The target is an Hpt domain-containing protein from Micrococcales.

Target sequence: MTAAPVLDTEALRRLGDDLGDAEILGGFLRRFLALLEQRIERLERSLTAHDHESWMDAVLSLKTSSAQAGARALSELAARVEKAAERPPSPSWTAWCTSTGRCEGLRLLRDVAAETARQLRLFLDQLRPAGPAT

Starting binder sequence: SSEFLEEVAEEVRKHLPNITEEELEEILRVVEEVVKEEVEEGELKIFARKVNDRKFSIIALFSDGIVAIGVIDSKGEPLMSVELYLPSRQ

Co-folded model of the target and the binder:
């Protein structure tokens, strides 16, 4: 099994080139980091509420935002969690949480999100040049 | 298709009511580029471009039949973020 990298740094460099400004890229990534906890909390709230529609919306949002931010491992894990949770909801906690993999998926997403945040902070530190031709 | 691009235009105008036609056309060009190539299941394509150096940039992503469109200001703050389904090709 081939593990996805936590950050797709080539994609991030390409994104920065396309945006033409490292400060714009940095702002985008800082905002992604600032919202990451809220996105995980949306999953947690939807899980607690037995709310299938909210769960699917939250995991889709995490998948796409992570992909845009170059967070490859997080995006791919979110995609797997999304696929596993497509089954119809059930009233029992065991079927809702355990059999659909939502509880384990959320736990794994938190772990990968924490590592993603750590690596993005390092990337952002390296992204900050002294400024254009001072 | 032109029908999808009209849907995108409607969404952009709803979220960015003061957008100029030139800015909108550039956003649509990016979206068209991102959906032009077929991608395999689980693959994604991302295109990004400044639309107006003083105002905003677009980041468009296509994966699994979904087009995610983000518009960000000159500091990277989101102005708009939507996910739209690309109509099935025939």

All structures and outcomes here came from computational prediction, not from laboratory measurement.

## Design 1: D73L

The binder's Asp73, on strand 3, only grazed the target's Ile24. Following D73L, predicted binding was sharply reduced, and the binder could not be placed with confidence. So faint a contact did not explain the loss, though the aspartate may have supported the binder's own structure.

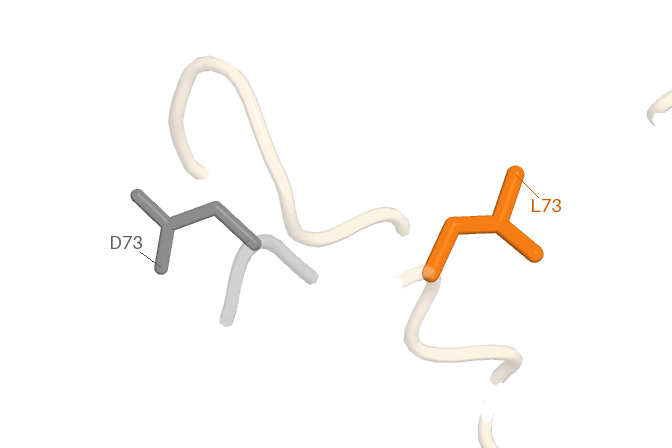
D73L laid onto the earlier pose, with the old side chain gray, the new one orange, and no target residue (blue in the close-ups) near enough to draw. These views use one predicted model apiece and draw its polar contacts as dashes; the text counts only contacts that most of the models share.

## Design 2: E83A

E83A shortened a strand 4 glutamate that hydrogen-bonded to the target's Thr64. Of this variant and the starting design, the latter was by far the better predicted binder. No reliable pose emerged. Alanine's side chain cannot accept a hydrogen bond, so a polar anchor was probably lost.

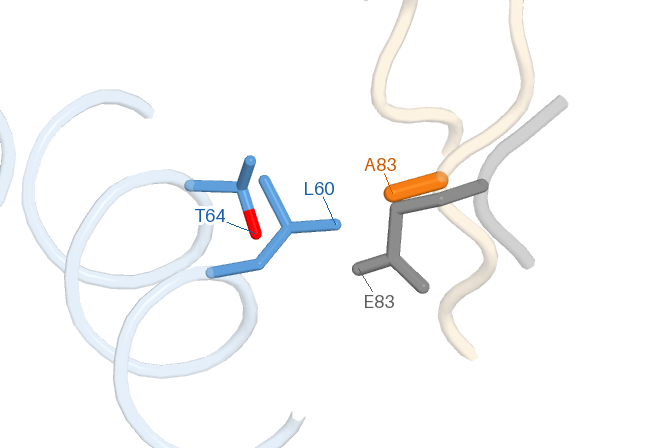
E83A with the target's Leu60 and Thr64.

## Design 3: G70D

The binder's Gly70, on strand 3, brushed the target's Gln68. The G70D variant was predicted to perform far worse than the starting design. Its placement was uncertain, perhaps because a charged side chain did not fit where there had been none.

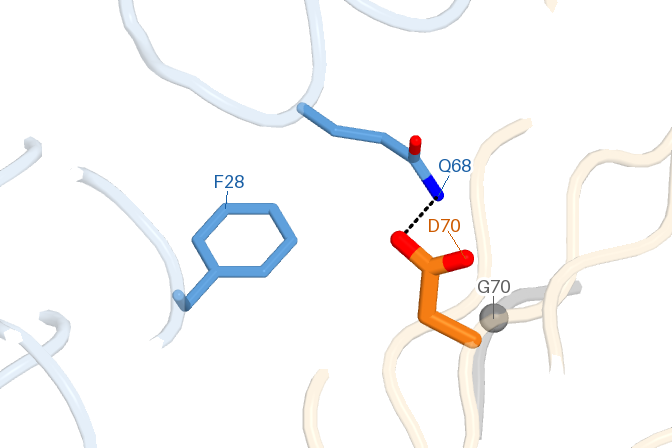
G70D with the target's Phe28 and Gln68.

## Design 4: E77D

Glu77, in a binder loop, formed a salt bridge with the target's Arg31. Following E77D, predicted binding was essentially unaltered, and the change was not kept. The shorter aspartate made no lasting contact, while the binder's Glu83 gained packing against the target's Thr64. The bridge itself appeared dispensable, at least with the charge retained.

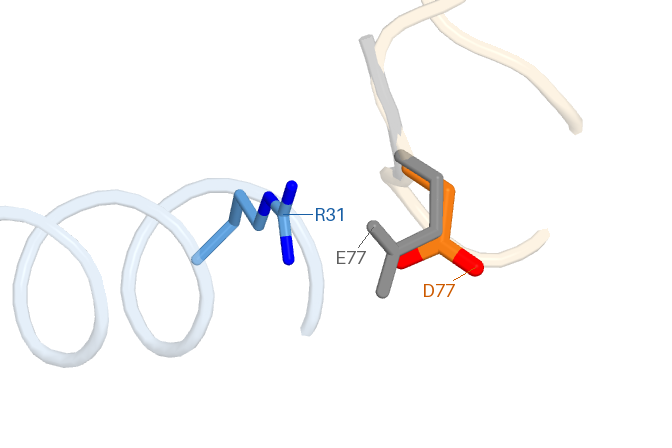
E77D with the target's Arg31.

## Design 5: L44K

The binder's Leu44, on strand 1, lightly touched the target's Ala67. Compared with L44K, the starting design remained the better predicted binder. Lysine only skimmed the target's Glu76. The binder's Arg49 gained a salt bridge to the target's Asp18, but its Ile66 lost the target's Leu60. A flexible, charged chain probably suited the small nonpolar Ala67 poorly.

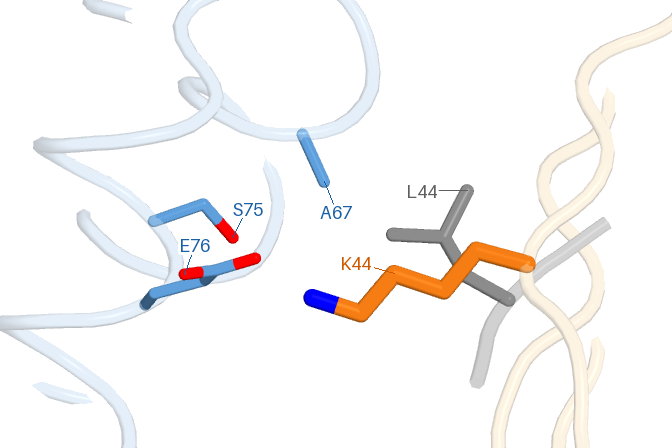
L44K with the target's Ala67, Ser75 and Glu76.

## Design 6: L44H

L44H replaced the same leucine at the edge of the target's Ala67. The variant performed better in prediction and became the best design so far. Histidine settled against Ala67, although the binder's Lys50 lost the target's Gly20. A flat ring may have covered the alanine's methyl group better than leucine or lysine could.

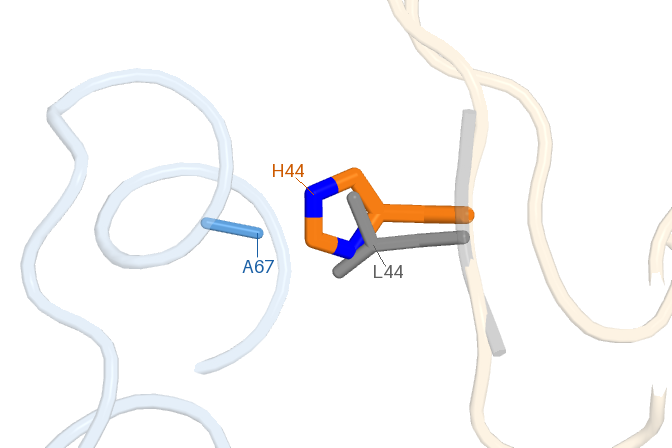
L44H with the target's Ala67.

## Design 7: S57T

The binder's Ser57, on strand 2, made glancing contact with the target's Leu19 and Ile24. Following S57T, predicted binding was reduced. Threonine rested against Leu19, but the binder's Ile59 lost the target's Leu15. The added methyl group may have gained its contact by displacing a neighbor.

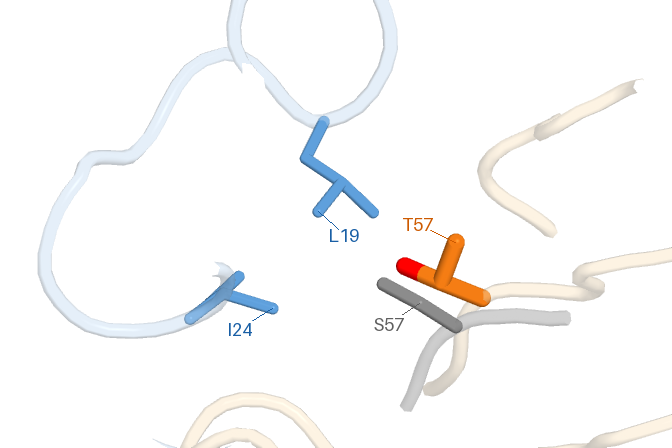
S57T with the target's Leu19 and Ile24.

## Design 8: I66V

I66V trimmed a strand 3 isoleucine that lay against the target's Leu60. Of the two designs, the variant was the better predicted binder, and it was carried forward with L44H. Valine kept that contact, and the binder's Glu41 gained a salt bridge to the target's Lys83. The smaller branched side chain perhaps let the surfaces fit more comfortably.

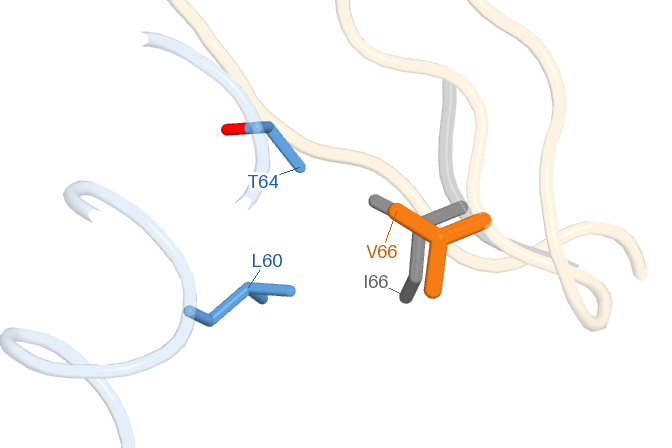
I66V with the target's Leu60 and Thr64.

## Design 9: S74F

Ser74, in a binder loop, just reached the target's Ile24. The S74F variant was predicted to perform far worse than the best design so far. Phenylalanine still only grazed Ile24, while the binder's Glu41 lost its salt bridge and its Lys50 left the target's Leu19. The ring probably added exposed bulk without useful packing.

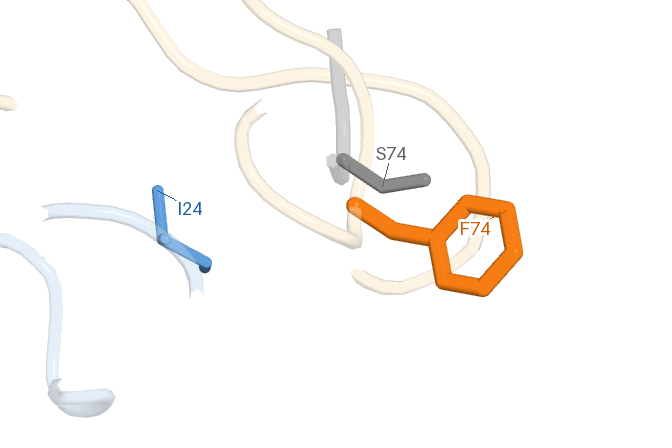
S74F with the target's Ile24.

## Design 10: I46A

The binder's Ile46, on strand 1, brushed the target's Ala67 and Gln68. Following I46A, predicted binding fell steeply. Alanine met the target's Leu15 instead, and the binder's Ile59 lost both Leu15 and a backbone hydrogen bond to Gln68. Isoleucine's bulk may have kept the neighboring strands aligned on the target.

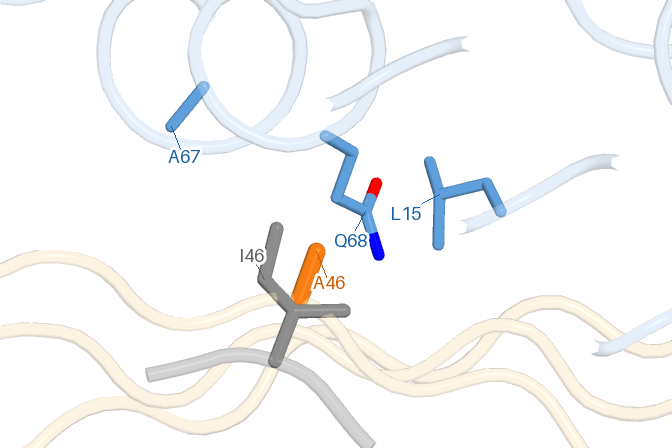
I46A with the target's Leu15, Ala67 and Gln68.

## Design 11: K75E

K75E reversed the charge of a binder loop residue that skimmed the target's Glu23, Ile24 and Gly27. The best design so far was much the better predicted binder. Glutamate only brushed the target's Gly27 and Phe28, and the binder's Val66 and Tyr85 both lost the target's Leu60. Repulsion from Glu23 may have shifted the binder.

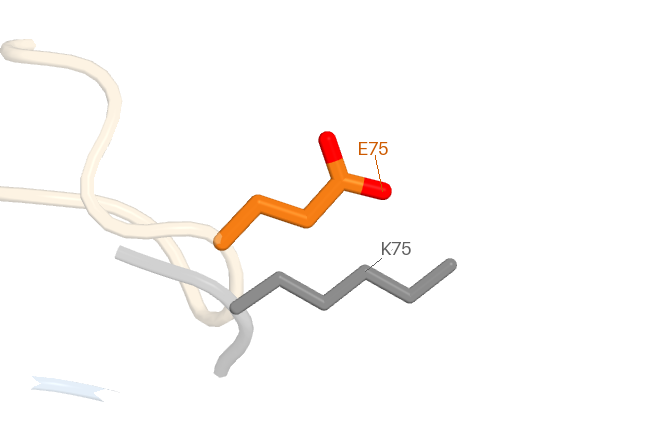
K75E, with no target residue near enough to draw.

## Design 12: I46S

I46S put serine in place of the isoleucine bordering the target's Ala67 and Gln68. This variant performed far worse in prediction than the best design so far. Serine held no stable contact, and a new salt bridge from the binder's Asp64 to the target's Lys63 did not compensate. As with alanine, lost hydrophobic bulk was the likely cause.

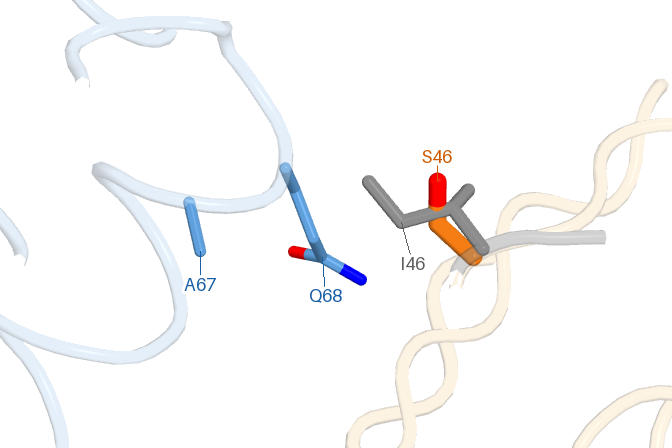
I46S with the target's Ala67 and Gln68.

## Design 13: A68L

The binder's Ala68, on strand 3, sat against the target's Thr64. Following A68L, predicted binding was greatly reduced. Leucine reached the target's Gln68 as well as Thr64, but the binder's Leu61 lost that glutamine and its His44 lost the target's Ala67. The larger side chain probably crowded a close fit.

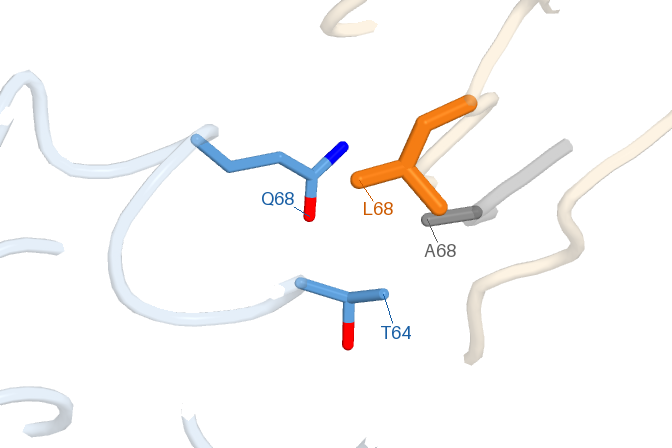
A68L with the target's Thr64 and Gln68.

## Design 14: P78N

Pro78, in a binder loop, leaned on the target's Arg31. Between P78N and the best design so far, the prediction strongly favored the latter. Asparagine made no persistent contact, and the binder's His44 left the target's Ala67. Proline likely both stiffened the loop and offered a nonpolar surface to the arginine.

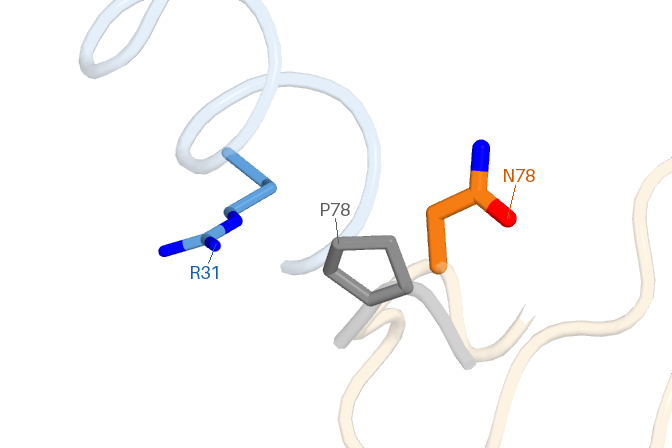
P78N with the target's Arg31.

## Design 15: A48G

In the best design so far, Ala48 on strand 1 only lightly touched the target's Leu15, Asp18 and Leu19. The A48G variant was predicted to perform far worse. Glycine made a backbone hydrogen bond to Asp18, but the binder's Glu41 lost its salt bridge. Removing the methyl group probably loosened the strand and left the leucines poorly covered.

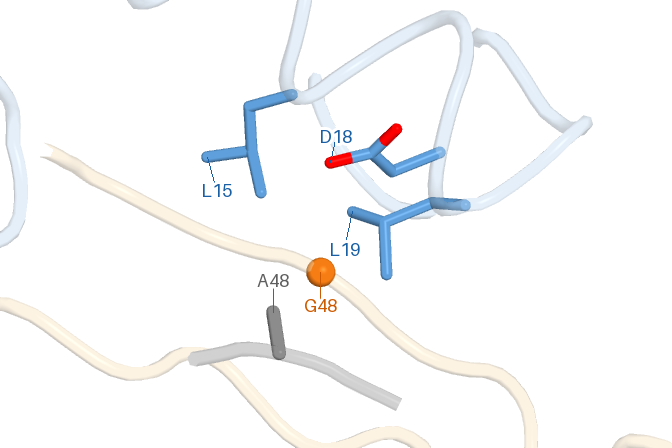
A48G with the target's Leu15, Asp18 and Leu19.

## Design 16: D73M

D73M replaced the binder aspartate that grazed the target's Ile24. Predicted binding dropped sharply. Methionine engaged Ile24 no better, and contacts rearranged, with the binder's His44 losing the target's Ala67 and its Ile59 losing the target's Leu15. Together with D73L, this suggested that a short polar residue helped shape the adjoining loop.

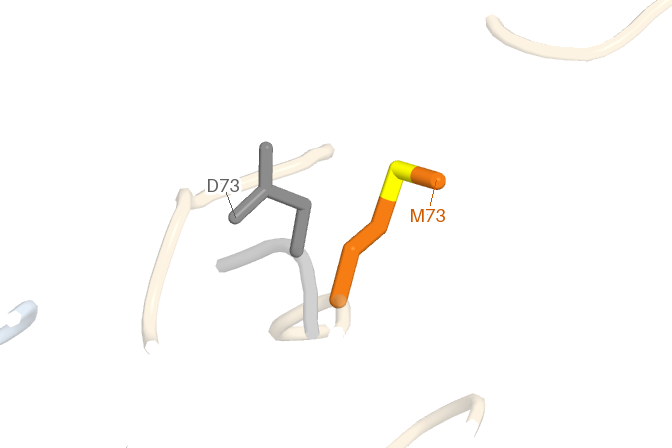
D73M, with no target residue near enough to draw.

## Design 17: A48V

A48V enlarged the alanine at the margin of the target's Leu15, Asp18 and Leu19. The variant was the better predicted binder and was kept, along with L44H and I66V. Valine nestled against those same residues. The binder's Phe56 gained the target's Leu19 and Ile24, and its Ile46 gained Ala67, although the Glu41 bridge and some packing by Lys50 and Ile59 disappeared. Branched, strand-favoring valine probably filled space that alanine and glycine left open.

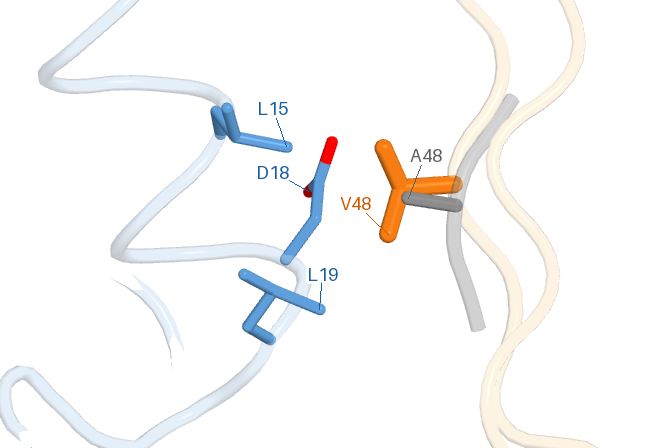
A48V with the target's Leu15, Asp18 and Leu19.

## Design 18: E77M

E77M removed the charge from the binder glutamate paired with the target's Arg31. In prediction, the variant performed worse than the best design so far. Methionine found no steady partner. Since aspartate had been tolerated without the bridge, a negative charge near Arg31, or simply a polar loop residue, may have mattered more than direct pairing.

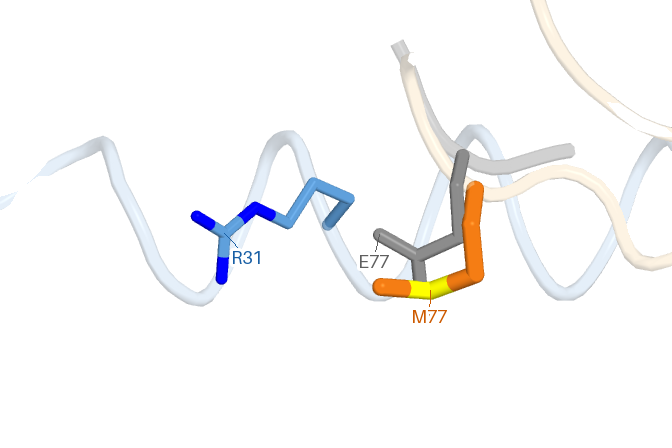
E77M with the target's Arg31.

## Design 19: F62Y

The binder's Phe62, on strand 2, lay across the target's Lys63, Thr64 and Ala67. Following F62Y, predicted binding was greatly reduced. Tyrosine kept no stable contact, the binder's Ile46 lost Ala67, and its Ile58 lost a backbone hydrogen bond to the target's Gln68. The site probably lacked room or a partner for the hydroxyl.

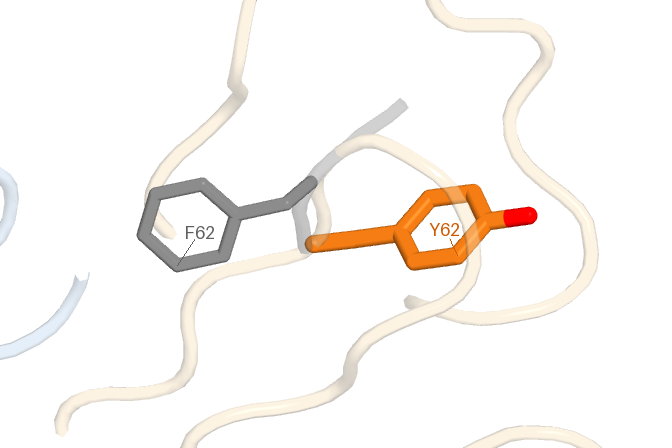
F62Y with the old binder laid onto the new pose and no target residue near enough to draw.

## What the predictions favor

The best design overall was design 17, carrying L44H, I66V and A48V. It was predicted to bind far better than the start, with a confidently modelled interface.

Final binder sequence: SSEFLEEVAEEVRKHLPNITEEELEEILRVVEEVVKEEVEEGEHKIFVRKVNDRKFSIIALFSDGVVAIGVIDSKGEPLMSVELYLPSRQ

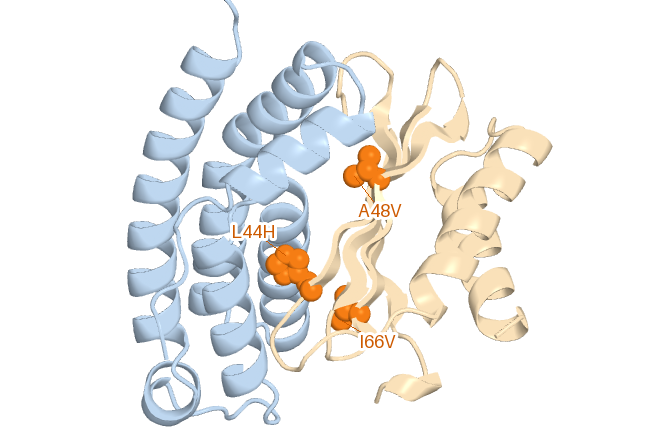
The final complex, with the target pale blue, the binder pale orange and the side chains that differ from the start as orange spheres.

The predictions favored closely sized, mostly nonpolar strand residues against the target's helices. The target's Leu15, Leu19, Ile24 and Phe28 were covered by the binder's Val48, Phe56, Ile58 and Ile72, with the Ile58 backbone also hydrogen-bonding to the target's Gln68. The target's Ala67 took the binder's His44, Ile46 and Phe62, while its Leu60 and Thr64 suited the compact Val66 and Ala68.

Among the binder's other positions, the predictions favored Glu83 bonded to the target's Thr64, and Pro78 with an acidic residue 77 beside the target's Arg31. The binder's Glu43 and Asp64 paired with the target's Arg72 and Lys63, respectively, but each also lay near a like charge, and neither was varied.

The predictions disfavored shrinking binder positions 46 and 48, enlarging 57, 68 or 74, adding a hydroxyl at 62, making 73 hydrophobic, and placing lysine at 44 or an acid at 70 or 75. Even residues that scarcely met the target proved sensitive, and a new contact was often accompanied by losses elsewhere.